A glycine, with no side chain to shield its backbone, lies at the heart of this site on a cupin domain-containing protein from Sphaerochaeta. The binder is a nanobody, numbered sequentially along its chain. All structures and outcomes here come from computer prediction, and real binding may differ.

Target sequence: MNKLNYDDTTEITMAPGVSRRVLSHTPELMLVEVTFASGAIVPVHSHPHQQISYIKAGRFSFTNKGESEEAGPGDSLAFASNVEHGVSCLEDGVVLDCFTPAREDFL

Starting nanobody: EVQLVESGGGLVQPGGSLRLSCTASGMISDNYIMGWYRQAPGNQRELAATIISDGITYYADSVKGRFTISRDKNTVYLQMNSLKPEDTAVYYCHLNEAIDSYTSTEYWGQGTQVTVSS

Structure prediction before any mutation:
């Protein structure tokens, strides 16, 4: 068991109003906390890692394949490998992203 | 470089209406979110309403049913009806523009005062 203390994590700014903290990870799994301010955007992008996004707080509009879905606390979304997706933040919030394999580009 | 020009603020009696406008000149992307945020003295800036480039709108609970956000090209409007003293604040236009897969740029207006008083 390898516990990571939250206070030992590093906050990295991704874009205006968007920051991430890499939480616990192995080569096969990575958990990331992403903090959003209302009005922030993560542009449409893709990556080979599969992703599950869990909404811990706030409200968001997620875009996938040209369609959009609103998501709020307790909701989750899954994105297959290389599927284009983007996020607009409606209310200040927090998303937990789980990746497989780990996002080495975040380390 | 984008510039945001706000107008439409002022003094109004309780129950009255105002319409704010914000024109974004110099936008280069069709993927963006715009909105209105407000700040009363001594408080943090808070969301009033937003509109995403695909037309999705979102409202703070405190203004639902009274405020309507809309867009015509690069101009965003906030129709404020049934105004209350609690709506008194400086209203800031906000734009966040997604430039490409890796970059977005945020802009704020200078603010316009809305005062609701007897």
């Amino acid at each position: 068991m390898n516990k990571l203390n939250y206070d030992d994590t590093t906050e990295i700014t991704m874009a205006p109003g968007v920051s991430r903290r890499v939480l616990s990870h192995t080569p096969e799994l990575m958990l990331v906390e992403v903090t959003f301010a209302s009005g922030a955007i993560v542009p449409v992008h893709s990556h080979p890692h599969q992703q599950i996004s869990y909404i811990k707080a706030g409200r968001f509009s997620f875009t996938n394949k040209g369609e959009s879905e609103e998501a709020g606390p307790g909701d989750s979304l899954a994105f297959a490998s290389n599927v284009e997706h983007g996020v607009s933040c409606l209310e200040d919030g927090v998303v937990l992203d789980c990746f497989t394999p780990a996002r080495e580009d975040f380390l | 470089e984008v510039q945001l020009v706000e107008s439409g603020g002022g003094l109004v009696q309780p129950g009255g209406s105002l319409r704010l406008s914000c024109t974004a000149s110099g936008m280069i992307s069709d993927n963006y979110i715009m909105g209105w945020y407000r700040q009363a003295p001594g408080n943090q800036r808070e969301l009033a309403a937003t509109i995403i480039s695909d037309g999705i709108t979102y409202y703070a609970d405190s203004v639902k049913g009274r405020f309507t956000i809309s867009r015509d090209k690069n101009t965003v409007y906030l129709q404020m009806n049934s105004l209350k003293p609690e709506d008194t604040a400086v209203y800031y236009c906000h734009l966040n523009e997604a430039i490409d897969s890796y970059t977005s740029t945020e802009y704020w207006g200078q603010g316009t005062q809305v005062t609701v008083s007897s």

That glycine is the target's Gly39. The nanobody's framework residue Tyr37 and CDR3 residue Asn96 hydrogen-bond to its backbone, while Ile33 and His94 rest against it. On one side, CDR2 meets the target's Ser88, Leu90, Glu91 and Arg59. On the other, CDR3 reaches the target's Pro43, Val44 and Pro16. Each candidate makes its swaps in the running best, initially this starting design, and is compared with it.

## Candidate 1: I52A, I56V and Y58V

With I52A, I56V and Y58V in CDR2, the candidate ranks far lower, and the starting design stays. Beforehand, the binder's Ile52 lies against the target's Ser88 and Leu90, while Ile56 only grazes the surface. The binder's Tyr58 covers the target's Arg59, Leu90 and Glu91 and hydrogen-bonds to Glu91.

The variant has no reliable predicted pose. All three side chains shrink, which plausibly strips away the cover over Leu90, but no single swap can be blamed.

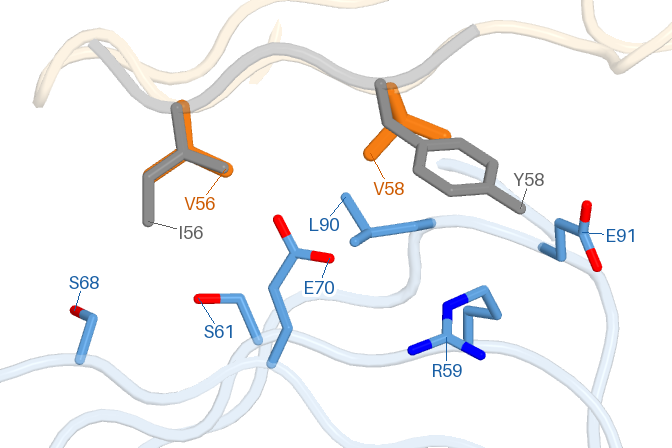
Y58V and I56V on the earlier design's pose near target Arg59, Glu70, Leu90 and Glu91, with old side chains gray, new ones orange and target residues blue. Only one of the repeated predictions is pictured each time, with dashes for its possible hydrogen bonds; the text goes by what most predictions agree on, which may be fewer bonds.

## Candidate 2: N31Q

N31Q, in CDR1, improves predicted binding and becomes the running best. The binder's Asn31 only brushes the target's Ile41. Gln31 hydrogen-bonds to the backbone of the target's Val42 and Val44 and lies against Pro43. The binder's Ser104 also settles against Ile41.

Glutamine carries the same amide as asparagine on a chain one carbon longer. That extra reach probably brings it to backbone groups the shorter residue misses.

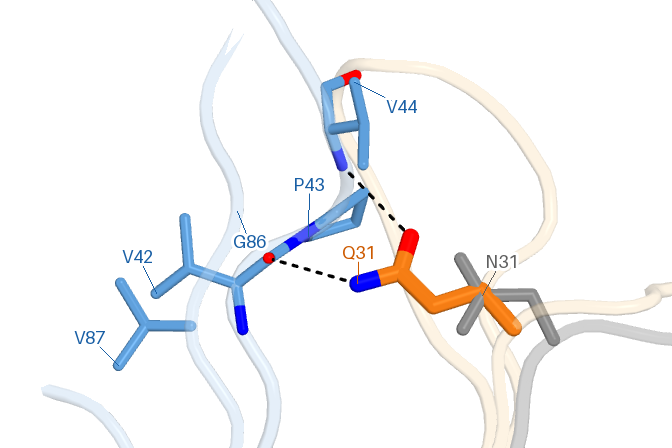
N31Q beside the target's Val42, Pro43 and Val44.

## Candidate 3: I33D and D100K

Pairing I33D in CDR1 with D100K in CDR3 sharply reduces predicted binding, and neither is kept. The binder's Ile33 sits on the target's Gly39 and Ile41, whereas Asp100 hardly reaches Pro43. No dependable pose emerges afterward.

Aspartate at 33 is the likelier culprit, since a charge pressed onto a nonpolar patch gives up water without gaining a partner. The charge reversal at 100 may also contribute.

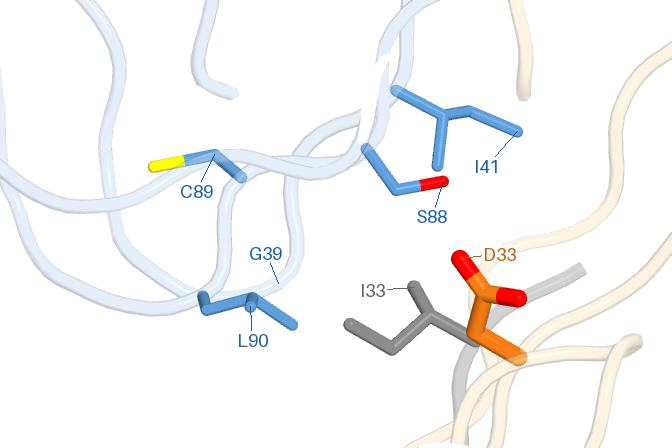
I33D on the earlier design's pose, with target Gly39, Ile41, Ser88, Cys89 and Leu90.

## Candidate 4: S104E

The CDR3 swap S104E ranks much lower and is dropped. The binder's Ser104 rests on the target's Ile41, but with glutamate the complex cannot be placed with confidence. A longer, charged side chain probably fits poorly beside this hydrophobic residue.

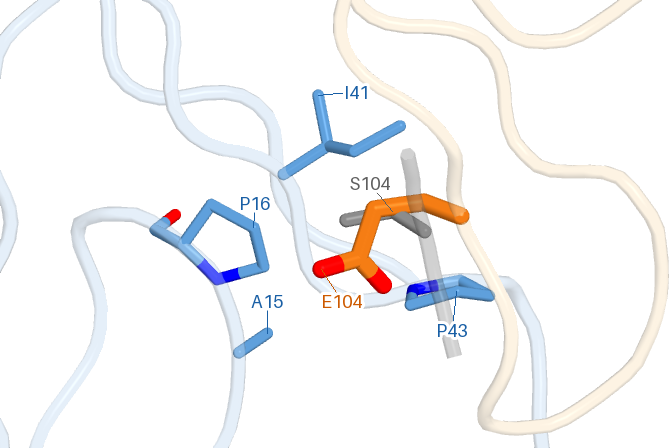
S104E near the target's Ala15, Pro16, Ile41 and Pro43.

## Candidate 5: N96P and T103W

When N96P and T103W enter CDR3 together, predicted binding falls steeply, so the running best stands. The binder's Asn96 hydrogen-bonds to the backbone of the target's Gly39, and Thr103 just skims Pro43.

The variant's pose is uncertain. Proline cannot donate that hydrogen bond and restricts the loop's shape, while tryptophan adds considerable bulk. Either could account for the loss.

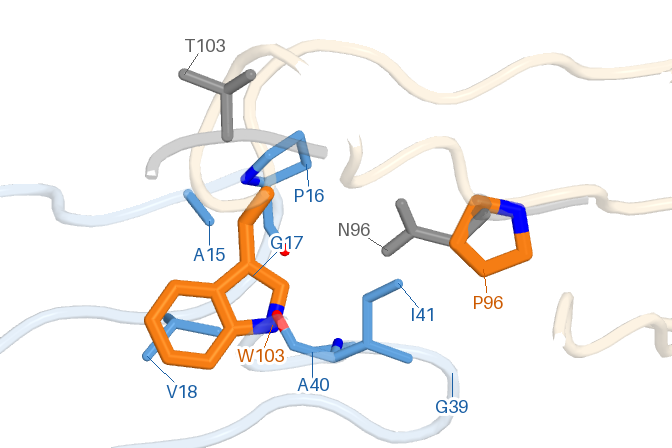
N96P and T103W on the earlier design's pose, near target Pro16, Gly39, Ala40 and Ile41.

## Candidate 6: Y58R

Y58R ranks far below the running best and is discarded. Like the tyrosine it replaces, the binder's Arg58 lies against the target's Arg59 and Leu90, and it turns the hydrogen bond with Glu91 into a salt bridge.

It also brings a positive charge close to Arg59. That repulsion, perhaps with the loss of the flat ring, seems to outweigh the new ion pair. A charged swap has to suit all its neighbors.

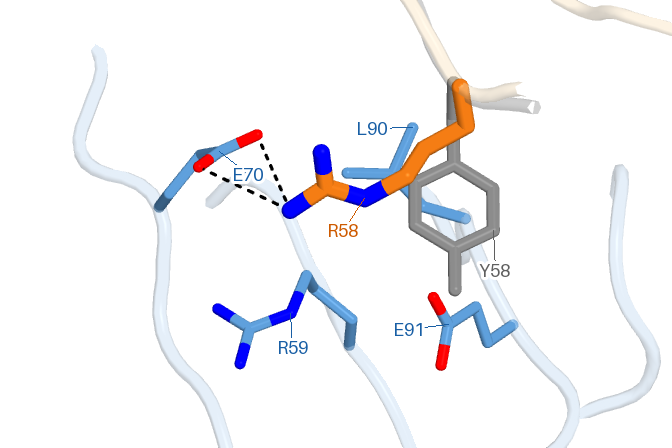
Y58R among the target's Arg59, Glu70, Leu90 and Glu91.

## Candidate 7: I33L, T50N and Y58H

Combining I33L, T50N and Y58H leaves predicted binding essentially unchanged, and the swaps are not carried forward. In CDR2, Asn50 hydrogen-bonds to the backbone of the target's Leu90, a residue that Thr50 only grazes.

Against that gain, the binder's Leu33 keeps the target's Gly39 but loses Ile41. Its His58 stays on Leu90 and Glu91 but gives up the Arg59 contact and the hydrogen bond, and its Tyr37 no longer presses on Ser38. Gains and losses may simply cancel.

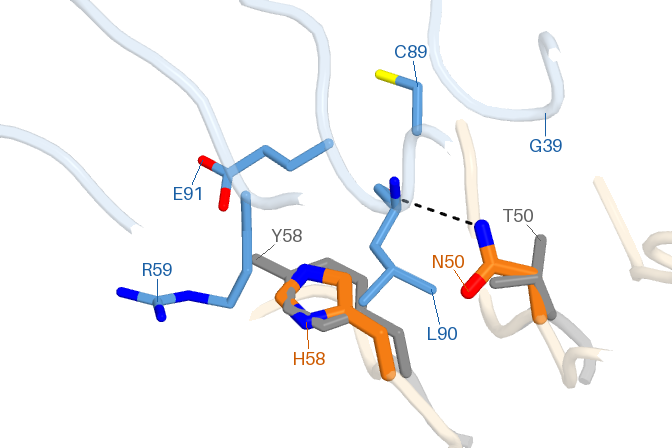
Y58H and T50N with the target's Gly39, Arg59, Leu90 and Glu91.

## Candidate 8: S101T

With S101T in CDR3, the ranking holds level and serine stays. The binder's Ser101 hydrogen-bonds to the backbone of the target's Val44, while Thr101 makes only glancing contact with Pro43, Val44 and His45. That bond appears dispensable, possibly because the binder's Gln31 also engages Val44.

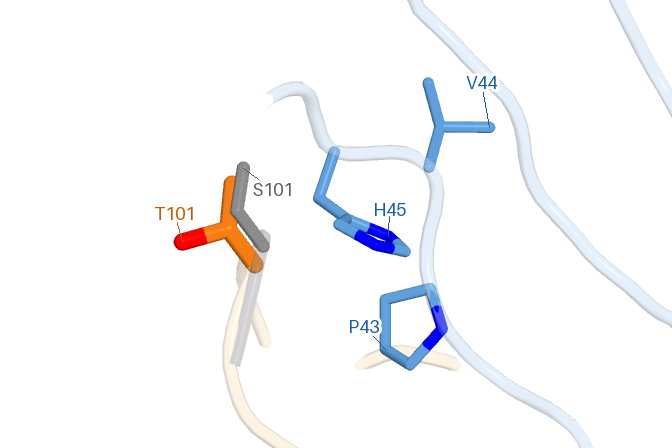
S101T beside the target's Pro43, Val44 and His45.

## Candidate 9: Y58F

Y58F ranks about the same as the running best, which keeps its tyrosine. The binder's Phe58 still covers the target's Arg59, Leu90 and Glu91, but has no hydroxyl to bond with Glu91. Because this swap removes only the hydroxyl, it suggests that the ring does most of the work here.

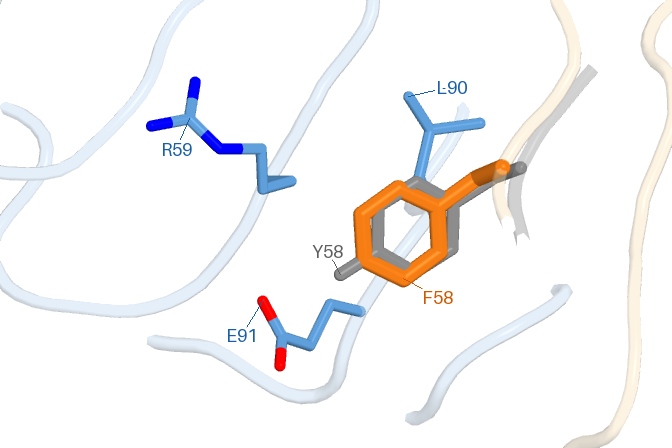
Y58F against the target's Arg59, Leu90 and Glu91.

## Candidate 10: D54W, A98M and E106N

The trio D54W, A98M and E106N greatly reduces predicted binding and is set aside. Each alters an existing contact: the binder's Asp54 hydrogen-bonds to the target's Ser68, its Ala98 sits on Pro43, and its Glu106 leans on Pro16.

The prediction no longer settles on a trustworthy pose. Crowding by tryptophan or methionine is plausible, as is lost reach at 106, but the effects cannot be separated.

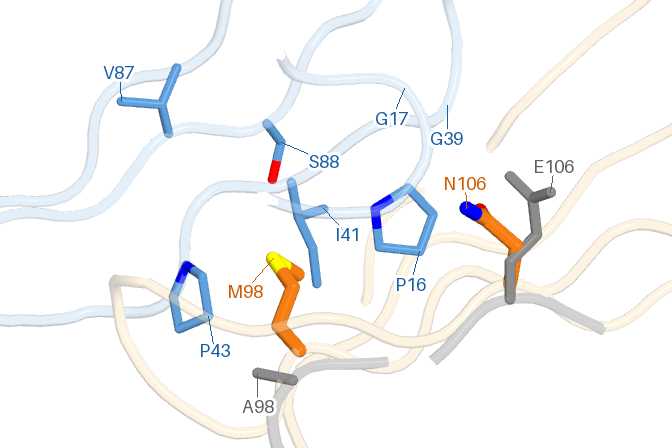
A98M and E106N on the earlier design's pose, near target Pro16, Gly39, Ile41 and Pro43.

## Candidate 11: I33M and Y58H

Together, I33M and Y58H rank higher, and both join the running best. The binder's Met33 keeps isoleucine's contacts with the target's Gly39 and Ile41 and extends to Ser88, Cys89 and Leu90. Its His58 leaves Arg59 but lies on Leu90 and Glu91, this time keeping the hydrogen bond to Glu91. The binder's Ile52 also closes in on Leu90.

Methionine's flexible, unbranched chain seems well suited to spanning these two stretches of the target. It is the likelier source of the gain, though neither swap is tested alone.

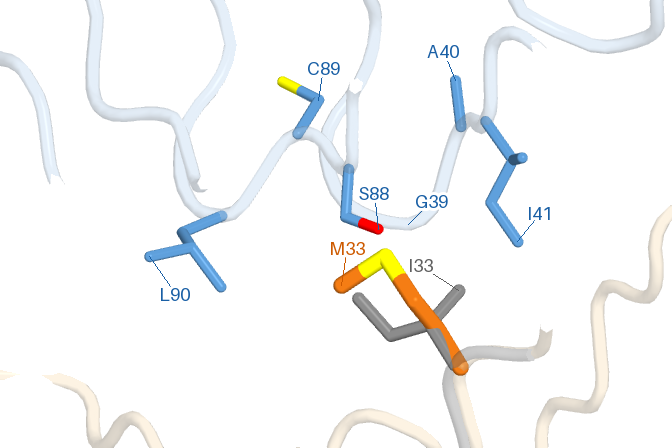
I33M with the target's Gly39, Ile41, Ser88, Cys89 and Leu90.

## Candidate 12: Y102F

Predicted binding is effectively unchanged by Y102F in CDR3, and the swap is not kept. Either ring only skirts the target's Met14 and Pro43, so the hydroxyl probably has little to do at the interface. The binder's Ile52 slips off Leu90 without evident cost.

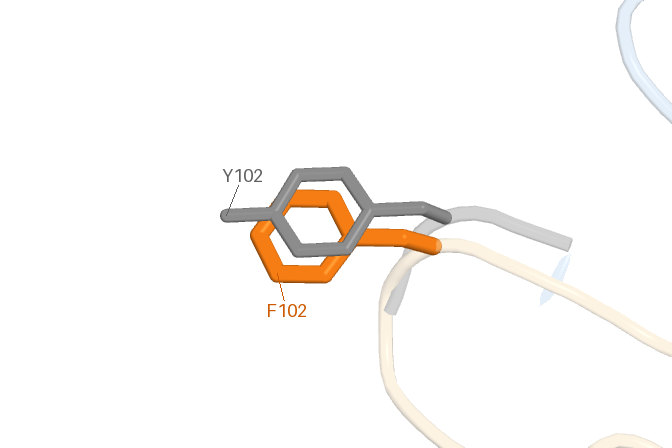
Y102F, with no target residue near enough to be drawn.

## Candidate 13: I52L, E97M and D100N

I52L, E97M and D100N improve predicted binding, giving a new running best. The binder's Leu52 contacts the target's Ser88 and Leu90, as isoleucine does. In CDR3, position 97 still only brushes the target's Ile41, and position 100 its Pro43.

These contacts do not explain the gain. Removing two negative charges near a nonpolar surface may help, or leucine may fit more snugly, but the credit belongs to the set.

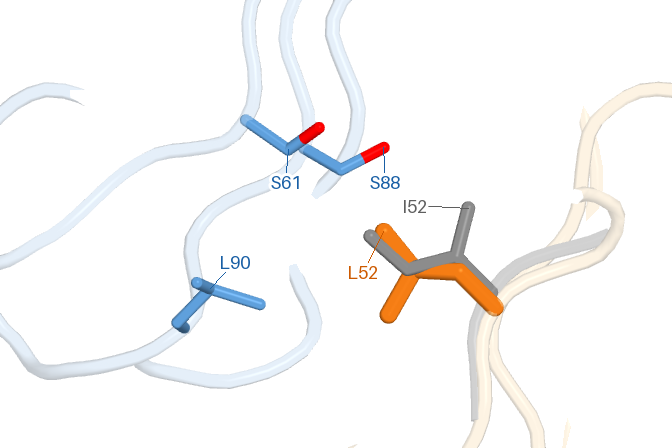
I52L beside the target's Ser61, Ser88 and Leu90.

## Candidate 14: A98S

A98S drops the candidate far down the ranking, so alanine remains. The methyl group of the binder's Ala98 rests on the target's Pro43, and with serine no convincing pose is found. The swap adds only a hydroxyl, which suggests a snug, nonpolar spot where a polar group finds no partner.

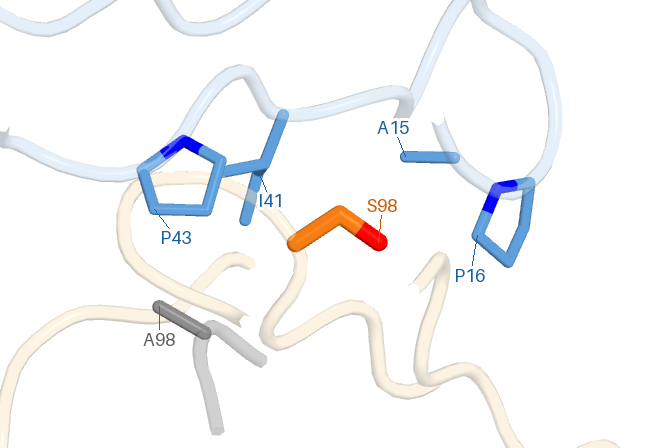
A98S on the earlier design's pose, near target Ala15, Pro16, Ile41 and Pro43.

## Candidate 15: Y32W and A98L

With Y32W in CDR1 and A98L in CDR3, predicted binding is much reduced, and both are rejected. The binder's Trp32, like tyrosine, hardly meets the target's Ile41. Its Leu98 keeps Pro43 and adds Ile41.

However, the binder's Gln31 loses its contacts with Ile41 and Pro43 and its hydrogen bond to the Val42 backbone. The added bulk, from either swap, seems to push it aside. A new contact can cost a neighbor more than it brings.

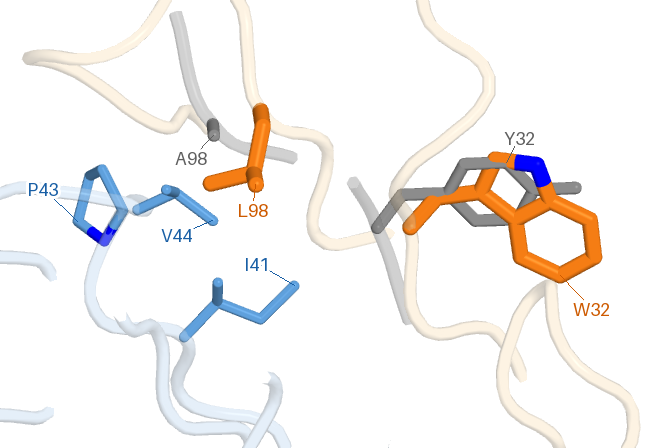
A98L and Y32W near the target's Ile41, Pro43 and Val44.

## Candidate 16: M33F, N100E and S104V

The combination of M33F, N100E and S104V ranks far lower and is not adopted. The binder's Phe33 touches the same target residues as methionine, and Glu100 loses asparagine's faint contact with Pro43. Its Val104 presses on Ile41 and Pro43, which serine by now only grazes. CDR2 also gains contacts with the target's Ser61, Glu70 and Leu90.

Yet the binder's Tyr37 loses its hold on the target's Ser38, including hydrogen bonds to both side chain and backbone. The rigid ring at 33 may tilt the nanobody away from this anchor, although the other swaps could share responsibility.

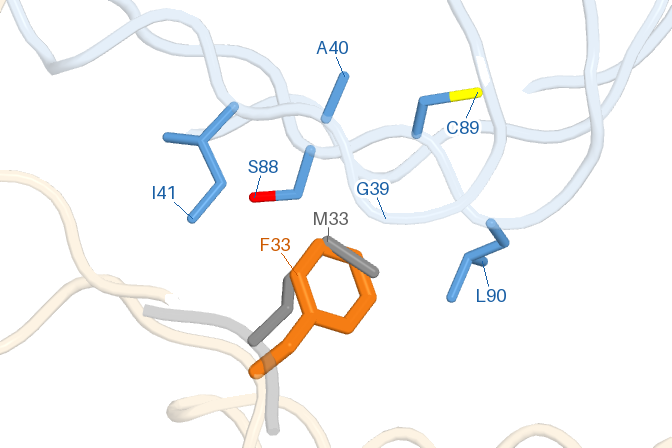
M33F with the target's Gly39, Ile41, Ser88, Cys89 and Leu90.

## What the target wants

The overall best is candidate 13, carrying N31Q, I33M, I52L, Y58H, E97M and D100N. It ranks far above the starting design, and its interface is predicted with confidence.

Final nanobody: EVQLVESGGGLVQPGGSLRLSCTASGMISDQYMMGWYRQAPGNQRELAATILSDGITHYADSVKGRFTISRDKNTVYLQMNSLKPEDTAVYYCHLNMAINSYTSTEYWGQGTQVTVSS

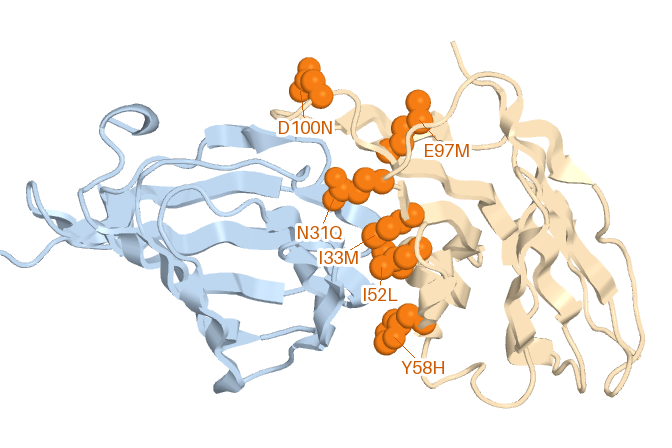
The whole final complex, with the target pale blue, the binder pale orange and side chains that differ from the start as orange spheres.

The predictions favor a binder that bonds to exposed backbone and covers the nonpolar surface beside it. In the best design, the binder's Tyr37 bonds to the target's Ser38 and Gly39, its Asn96 to Gly39, and its Gln31 to Val42 and Val44. Glutamine at 31 is the one gain traced to a single swap. Around the edges, the binder's Asp54 bonds to Ser68, Thr103 bonds to the Met14 backbone, and Glu106 rests on Pro16.

For packing, the favored binder has a flexible hydrophobic chain at 33, spanning the target's Gly39, Ile41 and Ser88 through Leu90. It has leucine or isoleucine at 52 and an aromatic ring at 58, whose hydrogen bond to Glu91 appears optional. Position 98 does best as alanine against Pro43. Conservative swaps at 101 and 102 make little difference.

The predictions argue against arginine at 58 beside the target's Arg59, glutamate at 104 and serine at 98. Less certainly, since these swaps come in groups, they disfavor a charge at 33, proline at 96, shrinking the CDR2 side chains, and any bulk that dislodges the binder's Gln31 or Tyr37.